A binder for this site has to handle two kinds of chemistry at once: helices rich in aromatic and aliphatic side chains, and neighbouring loops studded with acidic ones. The target was a Panacea domain-containing protein from Cyanophyceae, and the binder was a nanobody, numbered sequentially along its chain.

Target sequence: MTTITTVTTASQLADYYIRFANDVGSYLSNHKLQKLLYYAQAWYLAFEDTPLFDEDFEAWVHGPTIPALFYEYKEQFDWKPILKEV

Starting nanobody: QVQLVESGGGLVQAGGSLRLSCAASGSISDYGVFGWYRQAPGKERELVAAILSDGGTNYADSVKGRFTISRDNAKNTVYLQMNSLKPEDTAVYYCNFKDIDGYRFRSGGYKYWGKGTPVTVSS

Backbone model:
């Protein structure tokens, strides 16, 4: 089904964002993570003319969301931080 | 199924201004990215400016402070206000939309280009 080879996956980039934020004493909610992934994809498309990752965004009430990643962190509220070891 | 129609190009003297418009028709998602690109003779196409549905923008260094991209989400129209034009801004300007809906990525139909509108800046 996928016809495009991408440099990363949304899951790998999410892990990077969470670990980077936690390393500098900052924390991400599920909602903020989804916004960062959206911006990364949108700007990469503009500058590089190809997708950064090929996971699906859906139009949810609170903005574009990758469902698989949302459910991975669904036990956290939108404002609660996602914590991973650095 | 998405059509982009540019307008507003033409001939202008250096120091002048032009406003380009790009109207999108058809089925587009609310979360794609609009961009203006340009291609001068003998050069590769380059990004000029891009805008997201929430109003976030990025510009090429060569146009920062002179060009402004904007969008009217209700009309699915994007604009490029070009001020303080220079002869090196002479190019064909293209409107582009990239949809980030995953269905479109898998189908391969996520990029749409307009036909372009020529801009000539005379010295």

All structures and outcomes were computed rather than measured, with each change judged by how a prediction model rated the interface.

Initially, the binder's Y31 in CDR1 lay against target Y38, A59 and P64, while CDR2 covered target Y39, A42, W43 and F47. In CDR3, I100 touched target Y38, Q41, L45 and F57, and basic side chains paired with target D49 and D56. Each round made substitutions in the template, the best design up to that point.

## Round 1

With Y to N at position 31 and G to M at 102 introduced, predicted affinity fell. The smaller N31 kept target P64 but lost Y38 and A59. M102, in CDR3, reached target P51, D54 and D56, apparently without compensating. The template stayed.

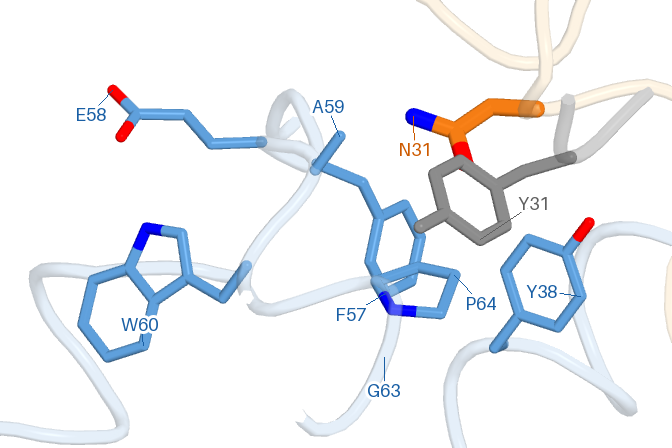
Y to N at position 31 near target Y38, A59 and P64, with the old side chain gray, the new one orange and target residues blue. Here and below, any dashes link polar atoms that lie close in one sampled model; the text goes by what most predictions agree on, which may be fewer bonds.

## Round 2

The change was D to T at position 101 and R to K at 104, and the modelled hold on the target was tighter. T101 settled against target F57, which D101 had only grazed, and the binder's I100 gained a backbone hydrogen bond to F57. K104 barely reached the target. Removing a negative charge beside an acidic loop plausibly helped, though neither substitution was tested alone. Both entered the template.

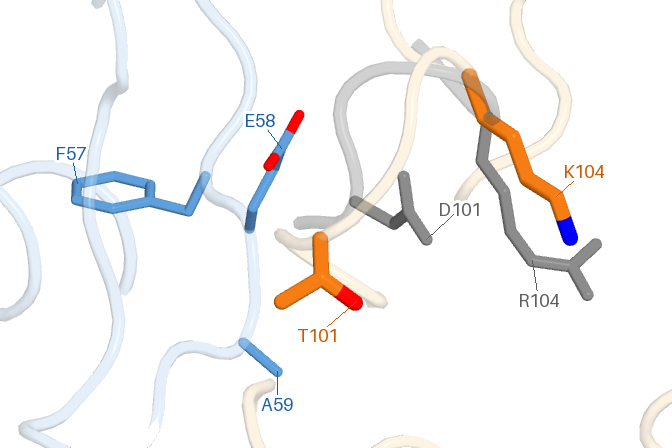
D to T at position 101 and R to K at 104, with target F57, E58 and A59.

## Round 3

With Y to S at position 31, G to Y at 102, Y to N at 103 and F to R at 105, computed affinity dropped. S31 gave up the tyrosine's packing. R105 formed a salt bridge with target D54, but CDR3 lost backbone hydrogen bonds to target D56 and F57, which may have mattered more. None was kept.

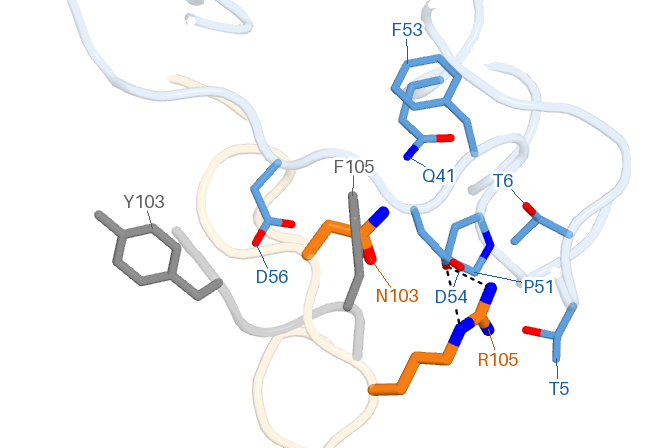
F to R at position 105 and Y to N at 103, near target P51, D54 and D56.

## Round 4

The variant with Y to P at position 31, D to S at 54 and Y to H at 110 was predicted to be a much weaker binder. P31 retained most of the old contacts. However, S54 in CDR2 lost the hydrogen bond to target Y39, and H110 in CDR3 left target L45 and P51, making these the likelier causes. The template stood.

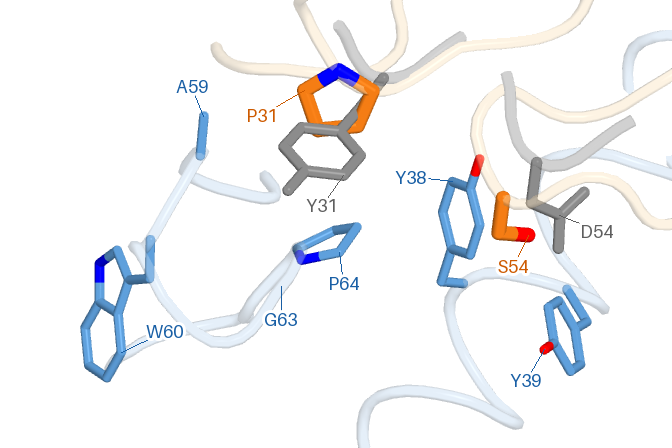
Y to P at position 31 and D to S at 54, near target Y38, Y39 and P64.

## Round 5

The model indicated that L to I at position 52, G to Q at 56, R to L at 106 and G to D at 108 left the interface about as strong. I52 lost target A42, while Q56 gained a hydrogen bond to target Y39. L106 traded salt bridges with target D54 and D56 for contact with I4, and D108 stayed clear. Gains and losses may have cancelled, and none was adopted.

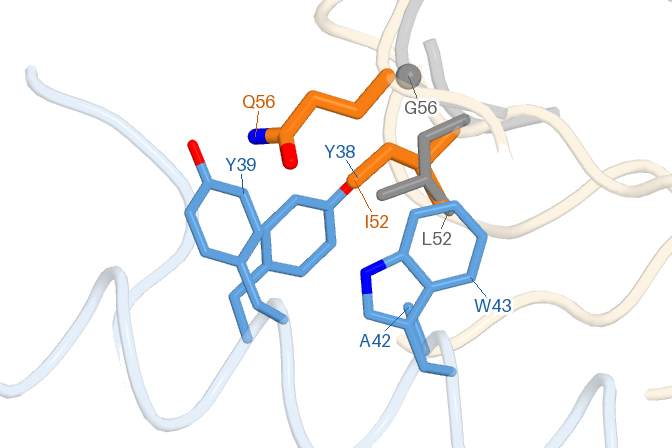
L to I at position 52 and G to Q at 56, near target Y39, A42 and W43.

## Round 6

Introducing Y to Q at position 31, D to A at 54 and Y to L at 110 lowered predicted affinity. Q31 touched only target P64, A54 had no polar side chain to offer target Y39, and L110 missed target L45 and P51. The last two losses echoed round 4, and the variant was dropped.

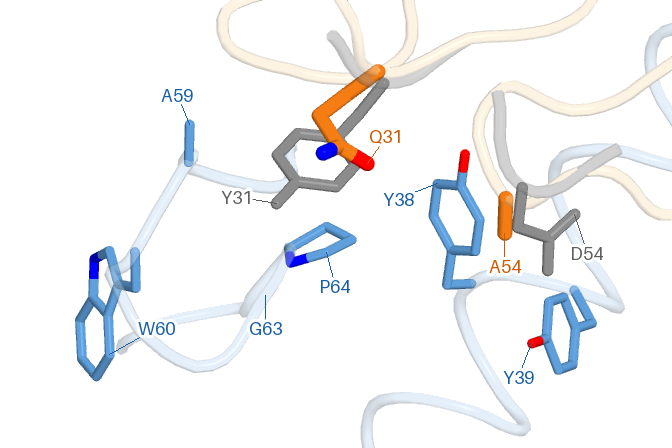
Y to Q at position 31 and D to A at 54, near target Y38, Y39 and P64.

## Round 7

After D to Y at position 99, F to L at 105 and R to Y at 106, the modelled hold was neither clearly tighter nor looser. Y99 only brushed target L45. The binder lost both F105's packing and R106's salt bridges, suggesting these were dispensable, although new hydrogen bonds to target Y38 and D56 may have compensated. The template was unchanged.

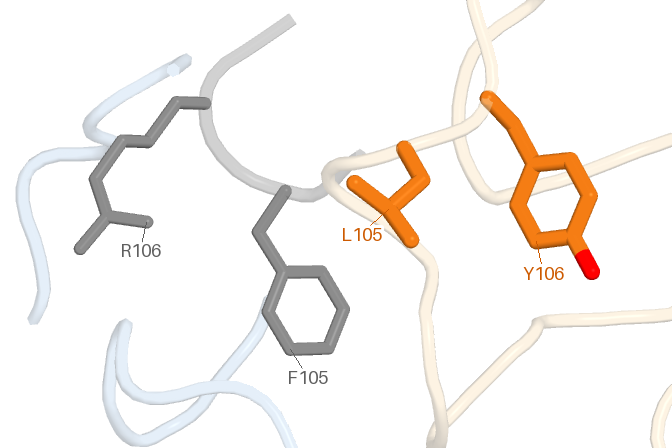
F to L at position 105 and R to Y at 106, with the old binder laid onto the new pose and no target residue close enough to draw.

## Round 8

With A to D at position 50, L to M at 52, T to E at 101 and R to N at 106, computed affinity fell sharply. The model could not place the binder reliably, so any explanation is tentative. Carboxylates now replaced side chains that had rested on target W43 and F57, where burying a charge would be costly. All were discarded.

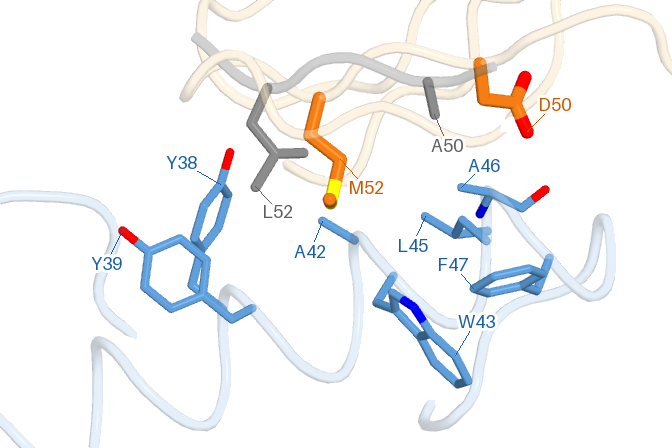
L to M at position 52 and A to D at 50, near target Y39, A42 and W43.

## Round 9

Carrying K to R at position 98, T to S at 101 and G to F at 102, the binder was expected to be far weaker. R98 preserved the salt bridge to target D49. But positions 100 to 102 lost their packing and backbone hydrogen bonds with target F57, perhaps because the loop needed glycine's flexibility at 102. The template remained.

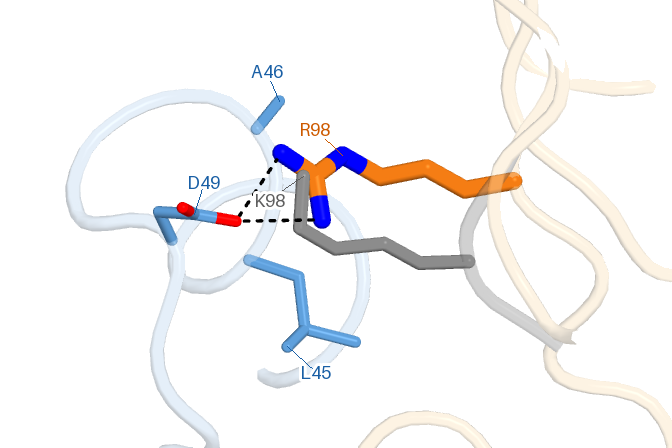
K to R at position 98, near target L45, A46 and D49.

## Round 10

In the model, Y to N at position 31, N to K at 58 and Y to T at 103 left interface strength essentially intact. K58 covered target W43 and F47 as N58 had, while T103 lost a hydrogen bond to target D56. N31 kept target Y38 and P64 this time, so asparagine alone may not explain round 1. Nothing was carried forward.

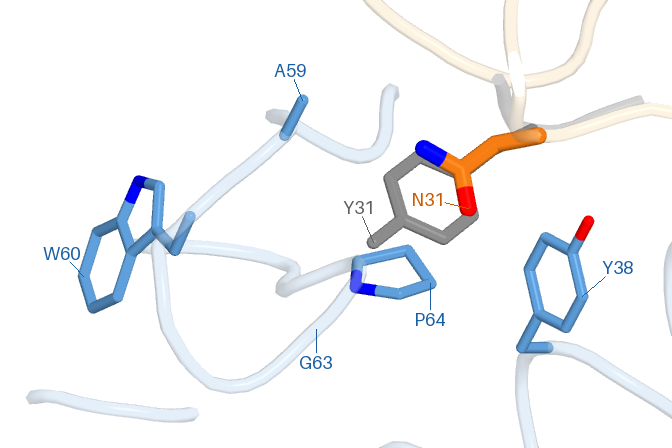
Y to N at position 31, near target Y38, A59 and P64.

## Round 11

With G to L at position 32, I to L at 100, K to L at 104 and Y to I at 110, predicted affinity fell steeply. L32 lost a hydrogen bond to target Y38, and L100 let go of target F57. L104 took over target L45 and P51 from position 110, but that apparently did not offset the losses. The template stayed.

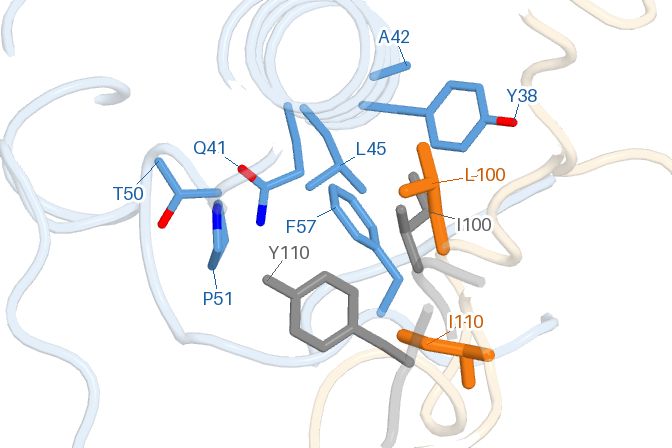
I to L at position 100 and Y to I at 110, near target L45, P51 and F57.

## Round 12

The substitutions were T to H at position 101, F to M at 105, R to Y at 106 and K to Y at 111, and the modelled hold was much looser. H101 shifted from target F57 to E58 and A59. Uncharged Y111 lost the salt bridge and hydrogen bond to target D49. Since round 7 had tolerated similar losses at 105 and 106, positions 101 and 111 were the stronger suspects. None was retained.

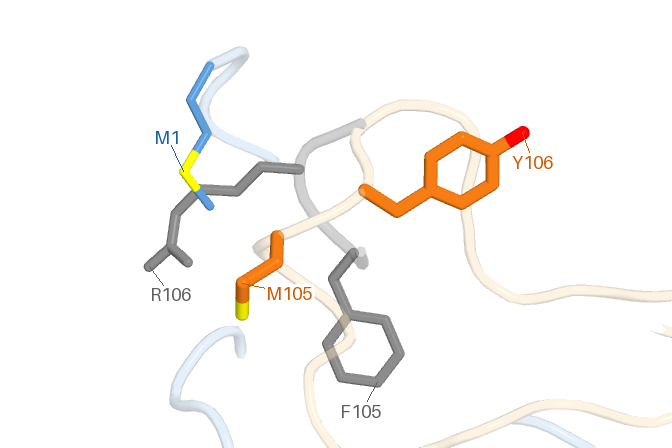
F to M at position 105 and R to Y at 106, near target M1, with the old binder laid onto the new pose.

## Round 13

With Y to F at position 31, L to Y at 52, Y to F at 103 and F to P at 105, computed affinity dropped heavily. F31 and F103 preserved most contacts, whereas P105 shed its packing. Y52 lost target Y39 and the binder's N58 left target W43, hinting that a ring at 52 displaced CDR2. The template stood.

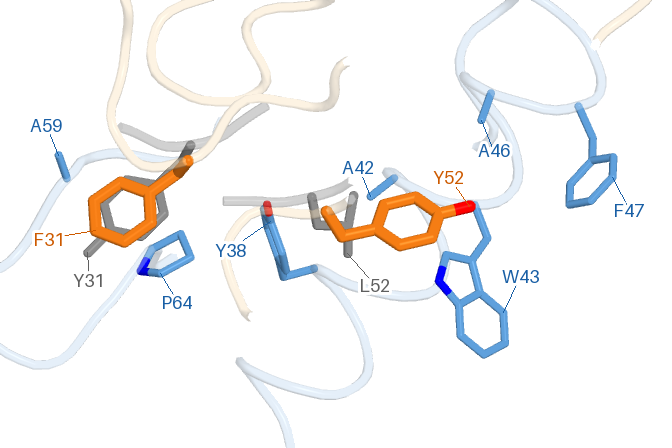
Y to F at position 31 and L to Y at 52, near target Y38, A42, W43 and P64.

## Round 14

The variant with Y to R at position 31, L to E at 52 and I to L at 100 was predicted to bind more weakly. L100 kept its backbone bond to target F57 but no longer packed against it. R31 lost target A59, and E52 lost target A42 while placing a charge against Y39 and W43, probably a poor fit. It was set aside.

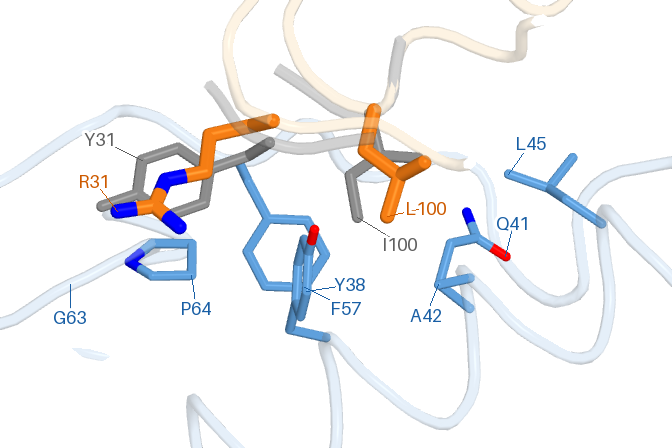
I to L at position 100 and Y to R at 31, near target Y38, F57 and P64.

## Round 15

According to the model, Y to I at position 31, G to P at 56 and I to M at 100 strengthened the interface. I31 added target F57 and E58, and P56 laid its ring against target Y39 and W43. Flexible M100 gained target Q41 and A42 while keeping F57, and the binder's D54 added a hydrogen bond to target Y38. Broader nonpolar packing probably contributed, though no single substitution could be credited. All three entered the template.

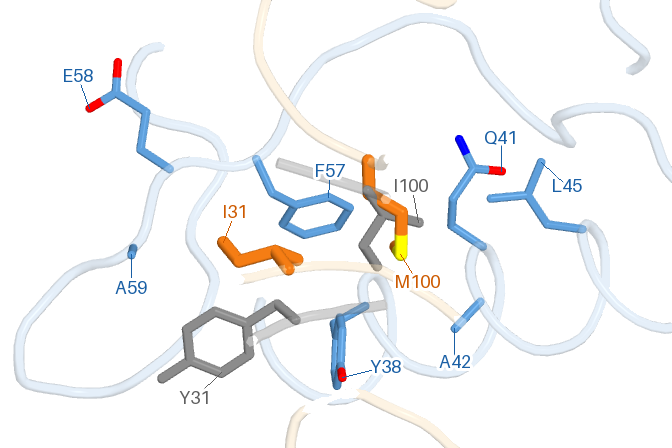
I to M at position 100 and Y to I at 31, near target Y38, Q41, L45 and F57.

## Round 16

With Y to V at position 103, F to Y at 105, R to Y at 106 and S to G at 107, predicted affinity rose. V103 kept its hydrogen bond to target D56 and took over P51 and D54 from position 105, while Y105's backbone also bonded to D56. Y106 and G107 made no lasting contact. A better-seated loop apparently outweighed the lost salt bridge at 106, and all four joined the template.

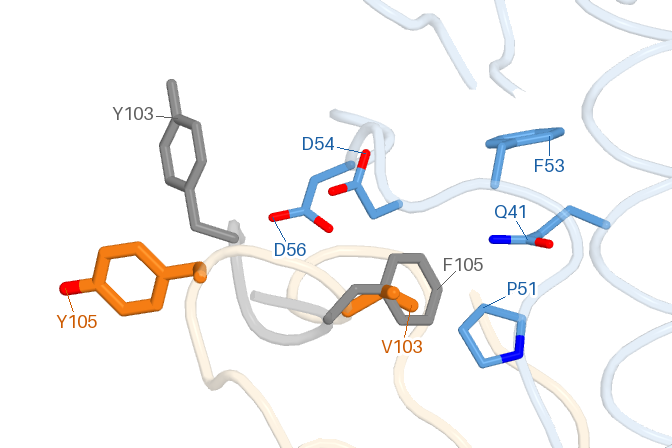
F to Y at position 105 and Y to V at 103, near target P51, D54 and D56, with the old binder laid onto the new pose.

## Round 17

Following D to M at position 54, P to W at 56 and T to Y at 101, the modelled hold was far looser. M54 touched target Y38 and Y39 but could not replace the hydrogen bonds to them. Despite its size, W56 lost target W43, while Y101 moved to target E58. None was kept.

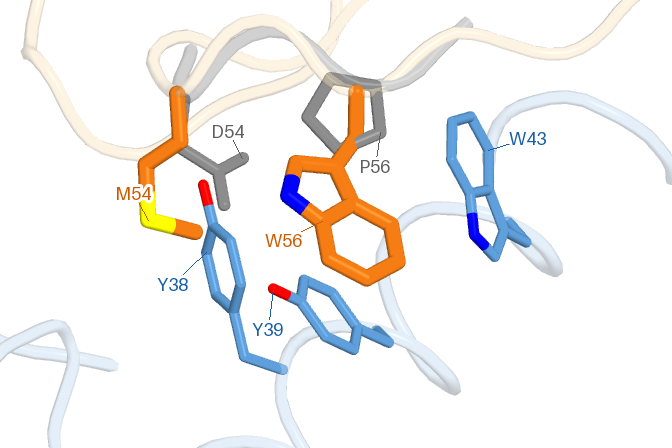
D to M at position 54 and P to W at 56, near target Y38, Y39 and W43.

## Round 18

With L to G at position 52, Y to D at 59 and V to L at 103, computed affinity fell. D59 stayed away from the target, and L103 behaved much like valine. G52 left target Y38, Y39, A42 and W43 without leucine's cover, the likeliest cause. The template was unchanged.

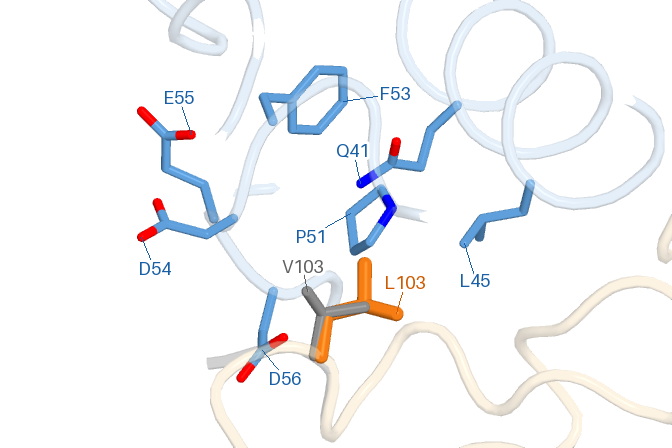
V to L at position 103, near target Q41, P51 and D56.

## Round 19

With L to F at position 52, S to N at 53 and P to G at 56, the binder was predicted to be much weaker. N53 gained a backbone hydrogen bond to target Y38, but F52 lost Y38 and Y39, and G56 lost contact altogether. As in round 13, a ring at 52 coincided with the binder's N58 leaving target W43. These substitutions were dropped.

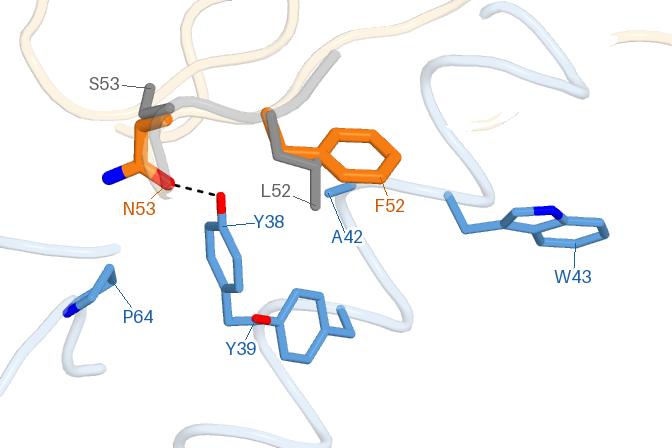
L to F at position 52 and S to N at 53, near target Y38, Y39 and W43.

## What the predictions favored

The best design combined rounds 2, 15 and 16. Its interface was modelled confidently, and it was predicted to bind far better than the starting nanobody.

Final sequence: QVQLVESGGGLVQAGGSLRLSCAASGSISDIGVFGWYRQAPGKERELVAAILSDGPTNYADSVKGRFTISRDNAKNTVYLQMNSLKPEDTAVYYCNFKDMTGVKYYGGGYKYWGKGTPVTVSS

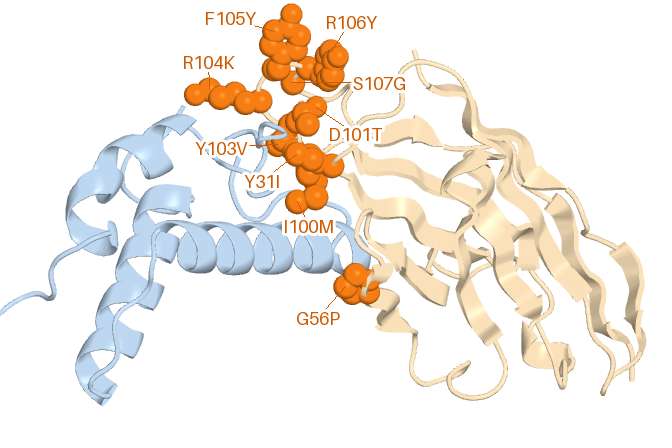
The final complex, with the target pale blue, the binder pale orange and side chains differing from the start as orange spheres.

On the helices, the predictions favored nonpolar side chains that fit closely: the binder's I31 beside target Y38 and P64, L52 and P56 over target Y39 and W43, and M100 reaching from target Y38 to L45 and F57. The binder's D54 supplied hydrogen bonds to the two tyrosines, and its framework residues Y37 and L47 met target A46 and F47.

Along the acidic loop, they favored the binder's K98 and K111 at target D49, aromatic Y110 over target L45 and P51, and CDR3 backbone hydrogen bonds to target D56 and F57, with small residues at binder positions 101 to 103. Positive charge at 106 appeared optional.

Variants fared worse when they put a ring, an acid or glycine at binder position 52, enlarged G102, or replaced D54, Y110 or K111. Because substitutions always came in groups, these are patterns to steer by, and no single residue's effect was isolated.